Side-chain changes in a minibinder against a rhodanese-related sulfurtransferase

The target is a rhodanese-related sulfurtransferase, or one domain of it, with the sequence: MDGEIGHEELEAILENGTDARVVDIRSPGAYERGHIPGSENVPLQQLVDDIEQFAGAERVVTVCPHGKSSVQAARLIASYEEFSGRAESFGPGLSAWDGPIESGRGEAETAGEGAGAPADEGPDAPF

The starting binder is a 65-residue minibinder with the sequence: SNHFFFFNPDLGMPKEDQFEITLAAIKDAQRYVKQNPGKKTFKEAFHAIFDYKVERYKREKKAAQ

The two are predicted to dock like this:
Amino acid sequence: MDGEIGHEELEAILENGTDARVVDIRSPGAYERGHIPGSENVPLQQLVDDIEQFAGAERVVTVCPHGKSSVQAARLIASYEEFSGRAESFGPGLSAWDGPIESGRGEAETAGEGAGAPADEGPDAPF
Amino acid sequence: SNHFFFFNPDLGMPKEDQFEITLAAIKDAQRYVKQNPGKKTFKEAFHAIFDYKVERYKREKKAAQ
Repeated sequence: MDGEIGHEELEAILENGTDARVVDIRSPGAYERGHIPGSENVPLQQLVDDIEQFAGAERVVTVCPHGKSSVQAARLIASYEEFSGRAESFGPGLSAWDGPIESGRGEAETAGEGAGAPADEGPDAPF
Repeated sequence: SNHFFFFNPDLGMPKEDQFEITLAAIKDAQRYVKQNPGKKTFKEAFHAIFDYKVERYKREKKAAQ
């Protein structure tokens, strides 16, 4: 992997509209409760199964709550032969992020009462 | 639930060994798919190879005791 980045560099990525993909490796529930605007949710337990999506990507920044599991996620992406870009992790983690936060699943809405049902697993678990 | 991730405490092996097996299985699955187009998807190849490497790891650890 190509190392860890801090707040300043992640903020610059978000502001400059670069080709970088910010990949949130938390559970879908944690992502829905609050995530960096423009980030995509690729839960760690699905990352390897879906690793082919990173083919040809120029830069990926992984994020997790504390910056530990995102290091491992970046290493997994960097090991994928069809990925030749930069794979980095956000070292401070989402728990220390003081920039913008967005809720929900992006554009996909459910009409009505799907919320609150089942299973809010703890969002601060390493996975 | 039985989904994959590189750290699964149910495997009864250290997380560092699980991560190394994961990295090795990714590489082997990539090679397989490249050399055998249309036979298995990456996901199918990865899971088969990962399971094989875990079973081999367990046999080698048992034999080393």

The site centres on two helical stretches of the target, one carrying Leu44, Gln45, Val48, Asp49, Ile51 and Glu52, the other Gln72, Arg75, Leu76 and Ser79. Target loops add Tyr80, Glu81 and Phe127. The binder faces this surface with an N-terminal loop and two helices. All structures and effects on binding described here are computed predictions, not laboratory measurements. Each step starts from the best design so far and is judged against it.

Step 1 changes isoleucine 26 to alanine in the binder's first helix, where Ile26 rests against target Val48 and Leu76. Does this variant gain or lose affinity compared with the starting design?

Result: It loses predicted affinity, and the change is dropped. Ala26 only grazes target Leu76, and the binder shifts. Its Gln30 gains a hydrogen bond to the backbone of target Ser79, but its Phe19 leaves target Leu76 and its Phe42 leaves target Glu52. A methyl group is probably too small to cover this nonpolar patch.

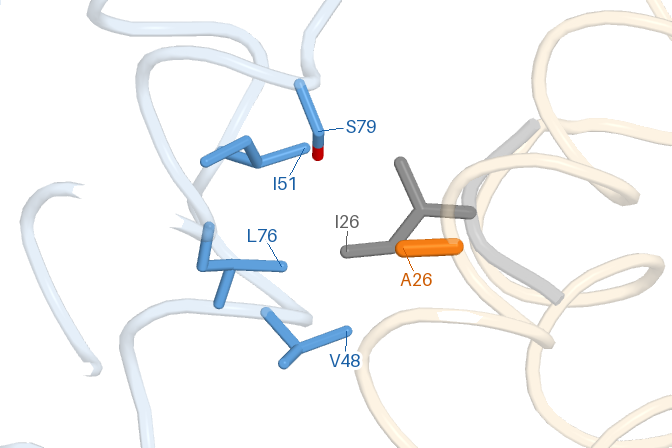
Isoleucine 26 to alanine, with the old side chain in gray, the new one in orange, and target Val48, Ile51, Leu76 and Ser79 in blue. These views use one predicted model apiece and draw its polar contacts as dashes; some don't hold up in repeat predictions, and the text doesn't count them.

Step 2 changes isoleucine 26 to tyrosine, at the same contact with target Val48 and Leu76. Does this give the binder better affinity?

Result: No, predicted affinity is poorer, and Ile26 stays. The variant cannot be placed reliably on the target, so its contacts are unknown. A large ring with a hydroxyl tip may not fit the space that isoleucine occupies.

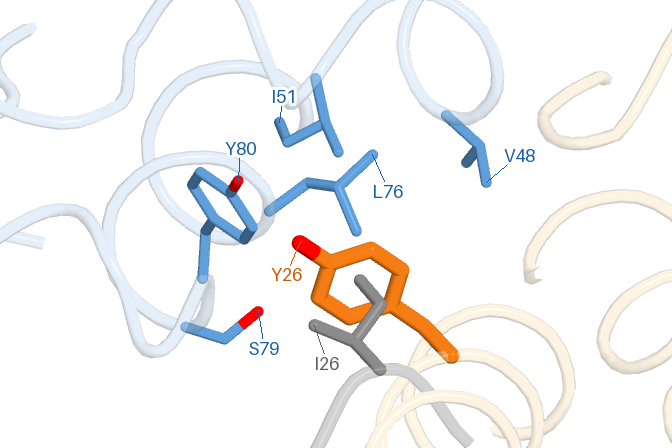
Isoleucine 26 to tyrosine, with target Val48, Ile51, Leu76, Ser79 and Tyr80.

Step 3 changes phenylalanine 6 to proline in the binder's loop, where Phe6 touches target Leu44, Gln72, Leu76 and Phe127. True or false: this costs the binder some of its binding.

Result: False; it is predicted to gain binding, and Pro6 is carried forward. Pro6 keeps only the contact with target Phe127. However, binder Phe19 now reaches that ring too, binder Lys27 meets target Ser79, and binder Gln30 hydrogen bonds to target Glu82. Proline restricts the backbone, which may help the loop and first helix settle together on the target.

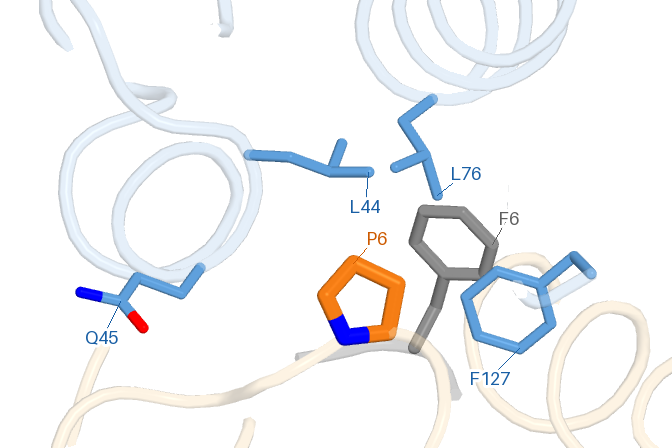
Phenylalanine 6 to proline, with the old binder laid onto the new pose beside target Leu44, Gln45, Leu76 and Phe127.

Step 4 changes phenylalanine 4 to isoleucine in the loop and lysine 27 to leucine in the first helix. Binder Phe4 brushes target Leu44 and Gln45, while Lys27 lies against target Ser79. Is this pair neutral for binding?

Result: No, it is predicted to be detrimental, and neither change is kept. Ile4 has no lasting contact, and Leu27 just reaches target Glu81. Binder Phe42 gains target Val48, but binder Phe19, Ile26 and Gln30 lose target Phe127, Tyr80 and Glu82, respectively. A loosened first helix may explain the loss, though neither change can be singled out.

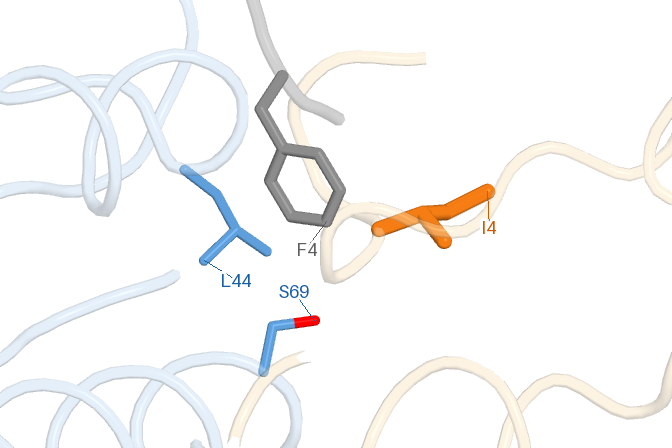
Phenylalanine 4 to isoleucine, with the old binder laid onto the new pose beside target Leu44 and Ser69.

Step 5 changes phenylalanine 19 to aspartate and glutamate 20 to aspartate in the first helix. Binder Phe19 lies across target Gln72, Arg75, Leu76 and Phe127, and binder Glu20 forms a salt bridge with target Arg75. How does the pair change affinity?

Result: It is predicted to lower affinity greatly, and both changes are dropped. No dependable binding arrangement emerges. A small charged group may be a poor replacement for the ring, and the shorter acid at position 20 may miss its partner, but these effects cannot be separated.

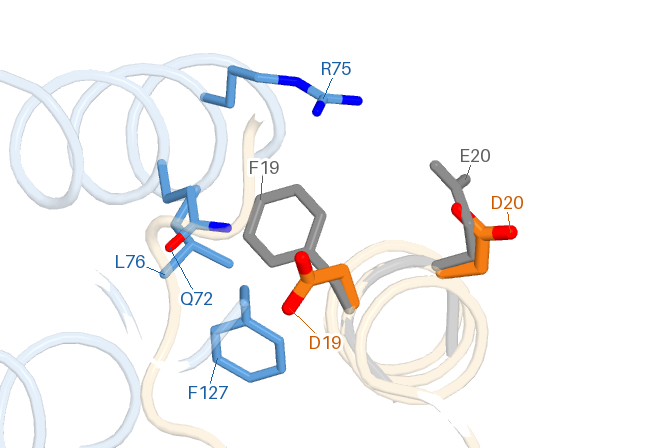
Phenylalanine 19 to aspartate and glutamate 20 to aspartate, laid onto the earlier design's pose beside target Gln72, Arg75, Leu76 and Phe127.

Step 6 changes phenylalanine 4 to leucine, replacing the loop residue that lightly touches target Leu44 and Gln45. By your best estimate, does this strengthen, weaken or preserve binding?

Result: It roughly preserves predicted binding, and the best design so far keeps Phe4. Leu4 makes no consistent contact, while the binder shifts and its Phe42 meets target Val48. The ring at position 4 probably contributes little.

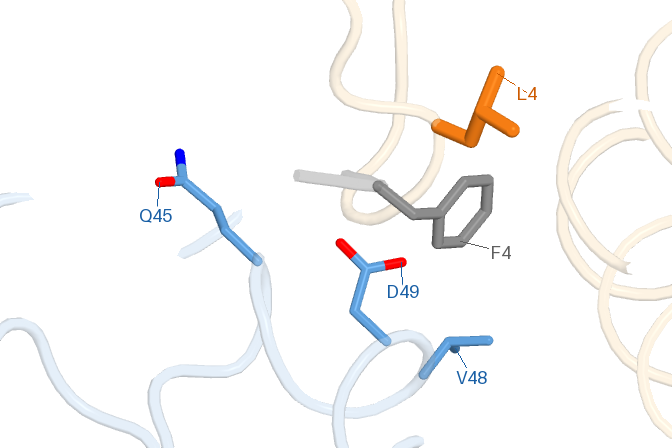
Phenylalanine 4 to leucine, with target Gln45, Val48 and Asp49.

Step 7 changes phenylalanine 42 to proline in the binder's second helix, where Phe42 sits against target Ile51, Glu52 and Tyr80. Explain whether the variant gains or loses affinity.

Result: It loses a great deal of predicted affinity, so Phe42 stays. The variant's position on the target is uncertain. Proline removes a broad nonpolar surface and lacks the backbone NH used in helical hydrogen bonding, and either could matter here.

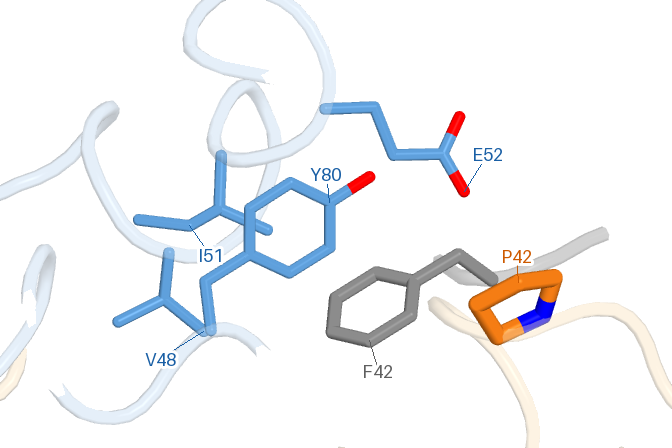
Phenylalanine 42 to proline, with target Val48, Ile51, Glu52 and Tyr80.

Step 8 changes phenylalanine 5 to lysine in the binder's loop, where Phe5 leans on target Gln45. Does this give better affinity than the best design so far has?

Result: No, computed affinity is poorer, and the change is dropped. Lys5 finds no stable partner on the target. It appears to give up the ring's packing without putting its charge to use.

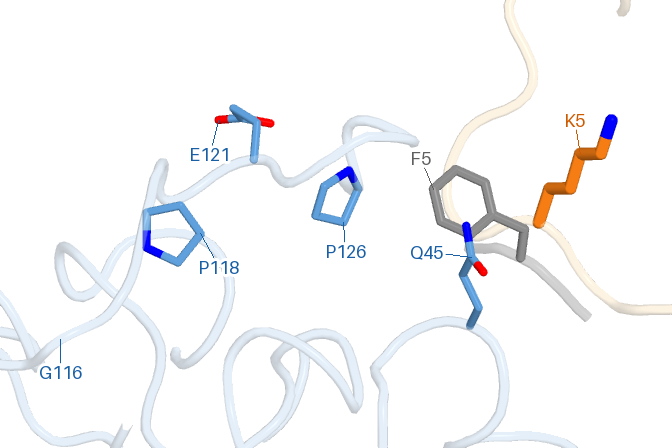
Phenylalanine 5 to lysine, with target Gln45, Pro118, Glu121 and Pro126.

Step 9 changes isoleucine 26 to valine in the first helix. Binder Ile26 now contacts target Val48, Leu76 and Tyr80. True or false: this costs some binding.

Result: True, binding is predicted to fall, and Ile26 stays. Val26 retains only target Tyr80, although binder Phe4 picks up target Ser69 and Gln72. Valine branches like isoleucine but is a carbon shorter, probably too short to span target Val48 and Leu76.

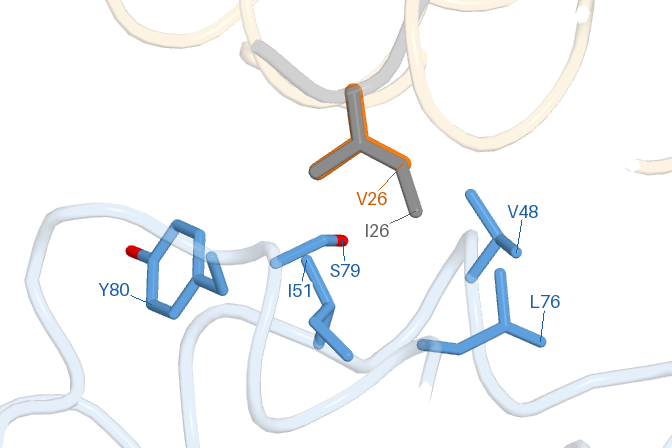
Isoleucine 26 to valine, with target Val48, Ile51, Leu76, Ser79 and Tyr80.

Step 10 changes phenylalanine 5 to tryptophan in the loop and threonine 22 to asparagine in the first helix. Binder Phe5 touches target Gln45, and binder Thr22 touches target Leu76. Is the combination neutral?

Result: No, it is predicted to be highly detrimental and is discarded. There is no trustworthy pose from which to read contacts. Tryptophan may crowd the loop, or asparagine may be too polar beside target Leu76, but neither is tested alone.

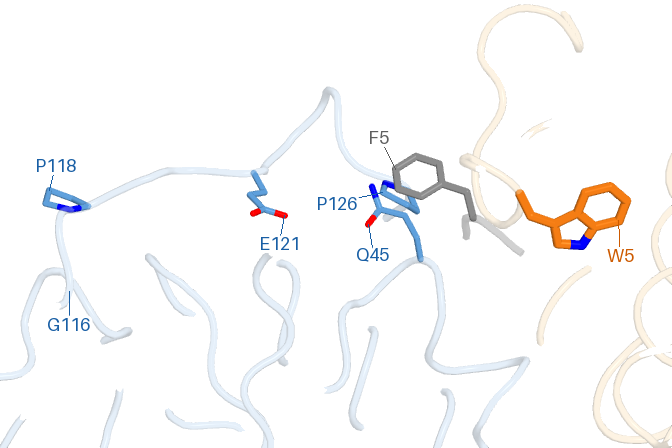
Phenylalanine 5 to tryptophan, with target Gln45, Pro118, Glu121 and Pro126.

Step 11 changes proline 6 to valine in the loop and phenylalanine 46 to aspartate in the second helix. Binder Pro6 rests on target Phe127, and binder Phe46 covers target Val48. How does affinity change?

Result: It is expected to drop sharply, so Pro6 and Phe46 remain. The variant has no well-defined placement. A charge beside nonpolar target Val48 is plausibly costly, as is losing proline's restraint on the loop, but their shares are unknown.

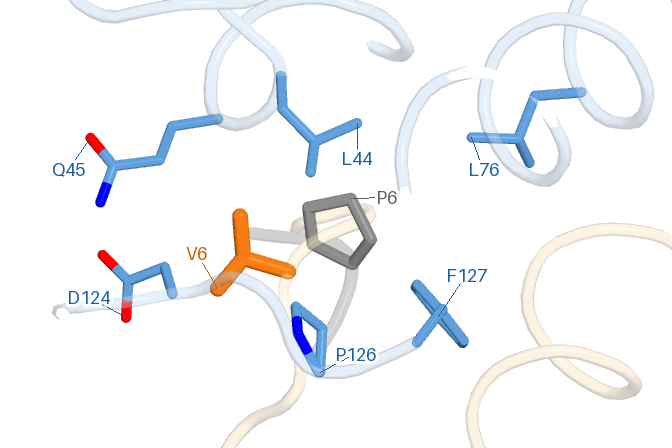
Proline 6 to valine, with target Leu44, Gln45, Leu76, Pro126 and Phe127.

Step 12 changes histidine 3 to phenylalanine in the loop and glutamine 30 to asparagine in the first helix. Binder His3 grazes target Gln45, while binder Gln30 touches target Tyr80 and hydrogen bonds to target Glu82. Would you estimate that the pair strengthens, weakens or preserves binding?

Result: It strengthens predicted binding greatly, and both changes are carried forward. Phe3 has no persistent contact. Asn30 hydrogen bonds to the backbone of target Ser79 and Glu81 and rests against the latter. Binder Lys34 gains a salt bridge with target Glu81, while binder Ile26 and Lys27 lose target Tyr80 and Ser79, respectively. The shorter amide seems well matched to the target backbone, though the gain belongs to the pair.

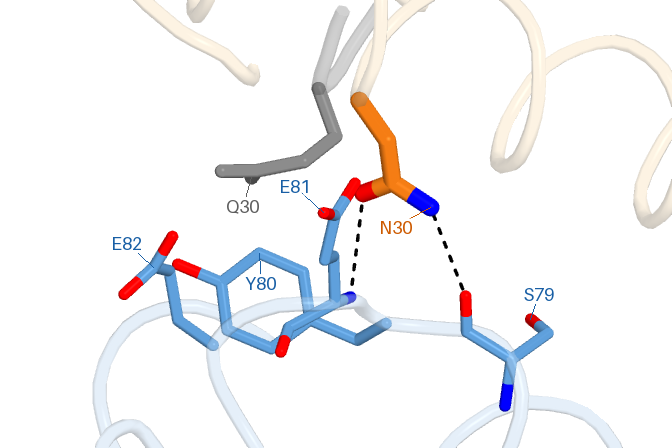
Glutamine 30 to asparagine, with target Ser79, Tyr80, Glu81 and Glu82.

Step 13 changes isoleucine 26 to leucine in the first helix, where Ile26 now meets target Val48, Leu76 and Ser79. Does the variant gain or lose affinity?

Result: It loses much predicted affinity, and Ile26 stays. Leu26 touches the same target residues, and binder Lys34 adds packing against target Glu81, so the contacts do not explain the loss. Together with alanine, tyrosine and valine, the outcome suggests that both size and branching matter here.

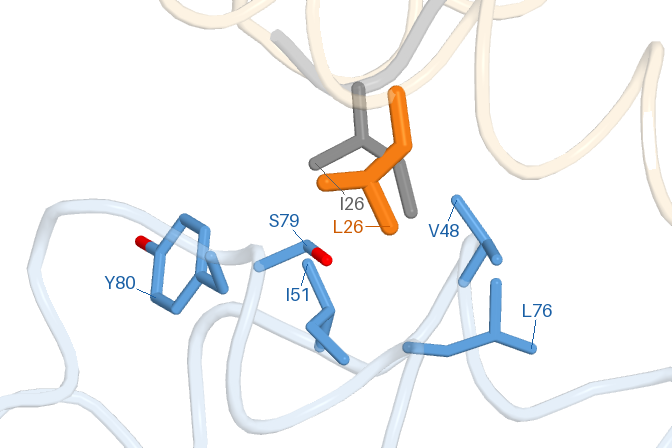
Isoleucine 26 to leucine, with target Val48, Ile51, Leu76, Ser79 and Tyr80.

Step 14 changes asparagine 2 to serine in the binder's loop, where Asn2 has no regular contact with the target. Does this give better affinity?

Result: No, modelled affinity is about equal, and Asn2 is retained. Ser2 also lacks a partner, which probably explains the tolerance. A backbone hydrogen bond appears between binder Phe5 and target Gln45 without clear benefit.

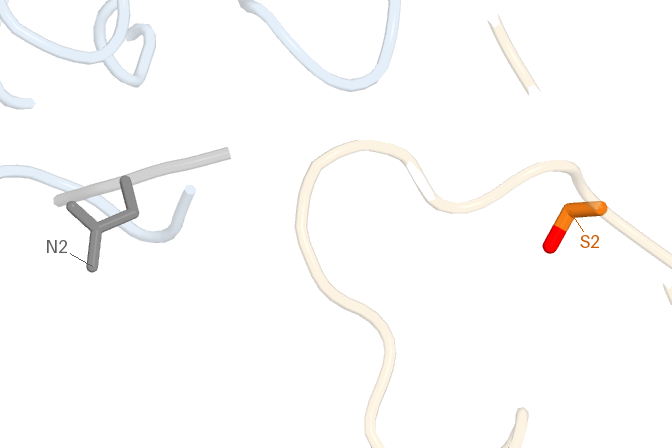
Asparagine 2 to serine, with the old binder laid onto the new pose and no target residue near enough to draw.

Step 15 changes phenylalanine 5 to arginine in the loop. Binder Phe5 now only skims target Leu44, Gln45 and Gln46. True or false: this costs the binder some binding.

Result: False; predicted binding improves, and Arg5 is carried forward. It forms a salt bridge with target Asp49. The binder shifts, and its Phe7 settles against target Leu44 and Leu76 and makes a backbone hydrogen bond to target Gln45. Arginine's longer reach and broad charged tip may achieve what lysine does not, although lysine is tested in an earlier design, before positions 3 and 30 change.

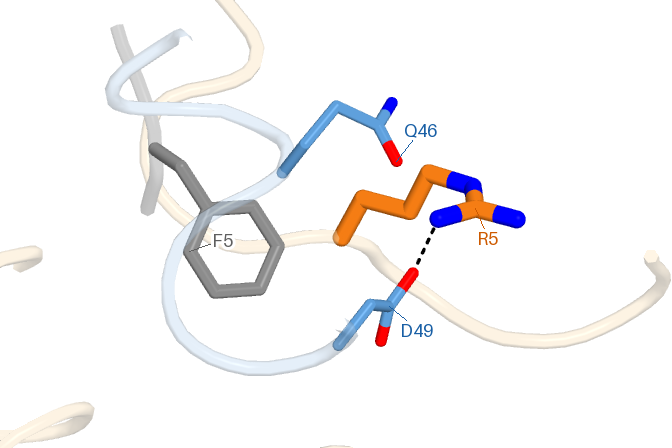
Phenylalanine 5 to arginine, with the old binder laid onto the new pose beside target Gln46 and Asp49.

Step 16 changes phenylalanine 7 to tyrosine in the loop. Binder Phe7 nestles among target Leu44, Leu76 and Phe127, with a backbone hydrogen bond to target Gln45. Is this a neutral change?

Result: No, it is predicted to be detrimental, and Phe7 stays. Tyr7 merely brushes target Pro126. The pose moves, and binder Arg5 loses its salt bridge with target Asp49, although binder Phe19 gains target Phe127. The added hydroxyl probably suits the nonpolar surroundings poorly and displaces the loop.

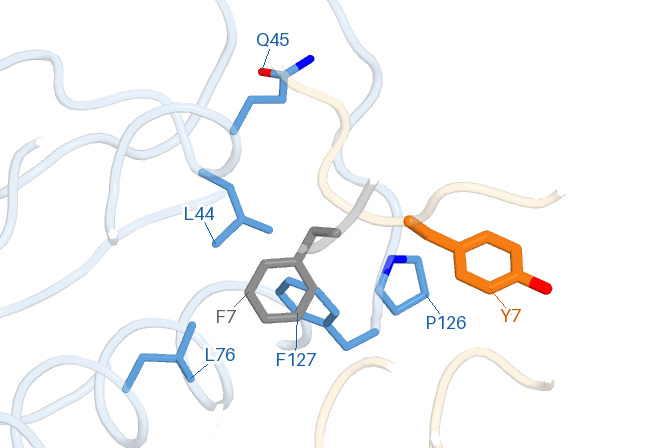
Phenylalanine 7 to tyrosine, with target Leu44, Gln45, Leu76, Pro126 and Phe127.

Step 17 changes glutamate 16 to tyrosine in the binder's first helix, where Glu16 lightly touches target Gln72. How does this change affinity?

Result: It is expected to leave affinity about unchanged, and Glu16 is retained. Tyr16 does not settle against the target, and binder Lys15 loses contact with target Phe127. Position 16 seems too peripheral for either side chain to matter much.

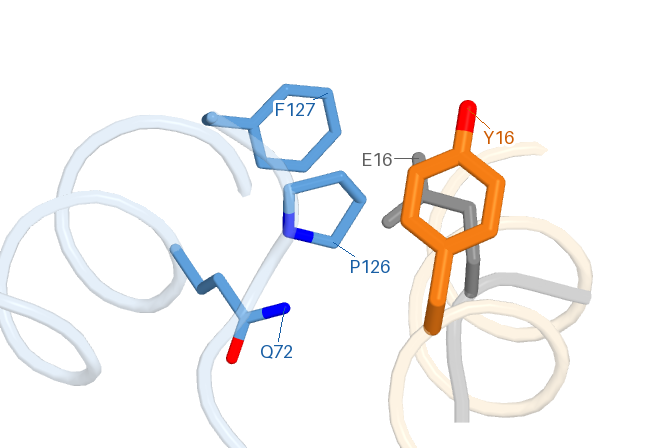
Glutamate 16 to tyrosine, with target Gln72, Pro126 and Phe127.

Step 18 changes phenylalanine 19 to arginine in the binder's first helix, where Phe19 lies on target Gln72, Arg75 and Leu76. What is your best estimate: does this strengthen, weaken or preserve binding?

Result: It weakens predicted binding greatly, and Phe19 stays. The binder adopts a different pose, in which Arg19 hydrogen bonds to the backbone of target Gln45, touches target Val48 and forms a salt bridge with target Asp49. A positive charge probably fits poorly beside target Arg75 and Leu76, and the new contacts do not appear to compensate.

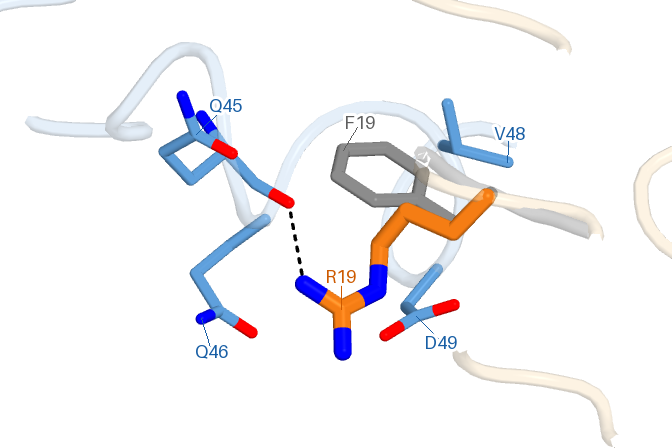
Phenylalanine 19 to arginine, with the old binder laid onto the new pose beside target Gln45, Gln46, Val48 and Asp49.

The best design overall combines histidine 3 to phenylalanine, phenylalanine 5 to arginine, phenylalanine 6 to proline and glutamine 30 to asparagine. It is predicted to bind far better than the starting design, and its interface is modelled with confidence.

Its sequence is: SNFFRPFNPDLGMPKEDQFEITLAAIKDANRYVKQNPGKKTFKEAFHAIFDYKVERYKREKKAAQ

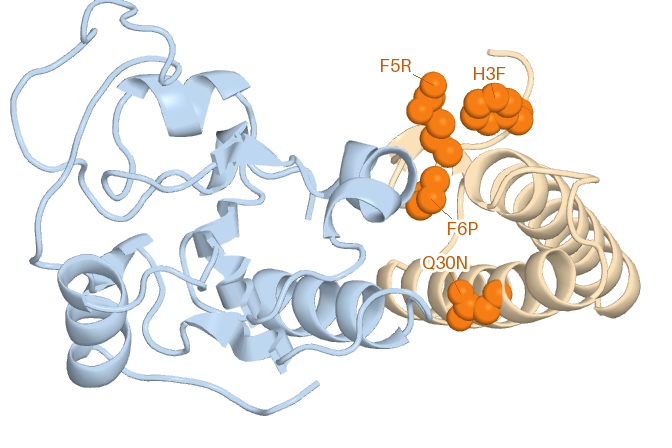
The whole final complex, with the target in pale blue, the binder in pale orange and the side chains that differ from the start as orange spheres.

The predictions favor a binder that covers the target's nonpolar surface with closely fitting side chains. Binder Ile26 spans target Val48 and Leu76, binder Phe19 lies along target Gln72, Arg75 and Leu76, and binder Phe7 sits among target Leu44, Leu76 and Phe127. From the binder's second helix, Phe42 covers target Ile51 and Tyr80, and Phe46 covers target Val48. Binder Thr22 and Leu23 add packing on target Leu76, though positions 22, 23 and 46 are never tested alone.

Around this core, the predictions favor proline at binder position 6 and polar side chains that reach a partner: Arg5 for target Asp49, Lys34 for target Glu81, and Asn30, introduced together with Phe3, for the backbone of target Ser79 and Glu81. Binder positions 2, 4 and 16 tolerate the single changes tried. The predictions argue against altering the size or branching of binder Ile26, placing a charge at position 19, adding a hydroxyl to Phe7, or putting proline at position 42.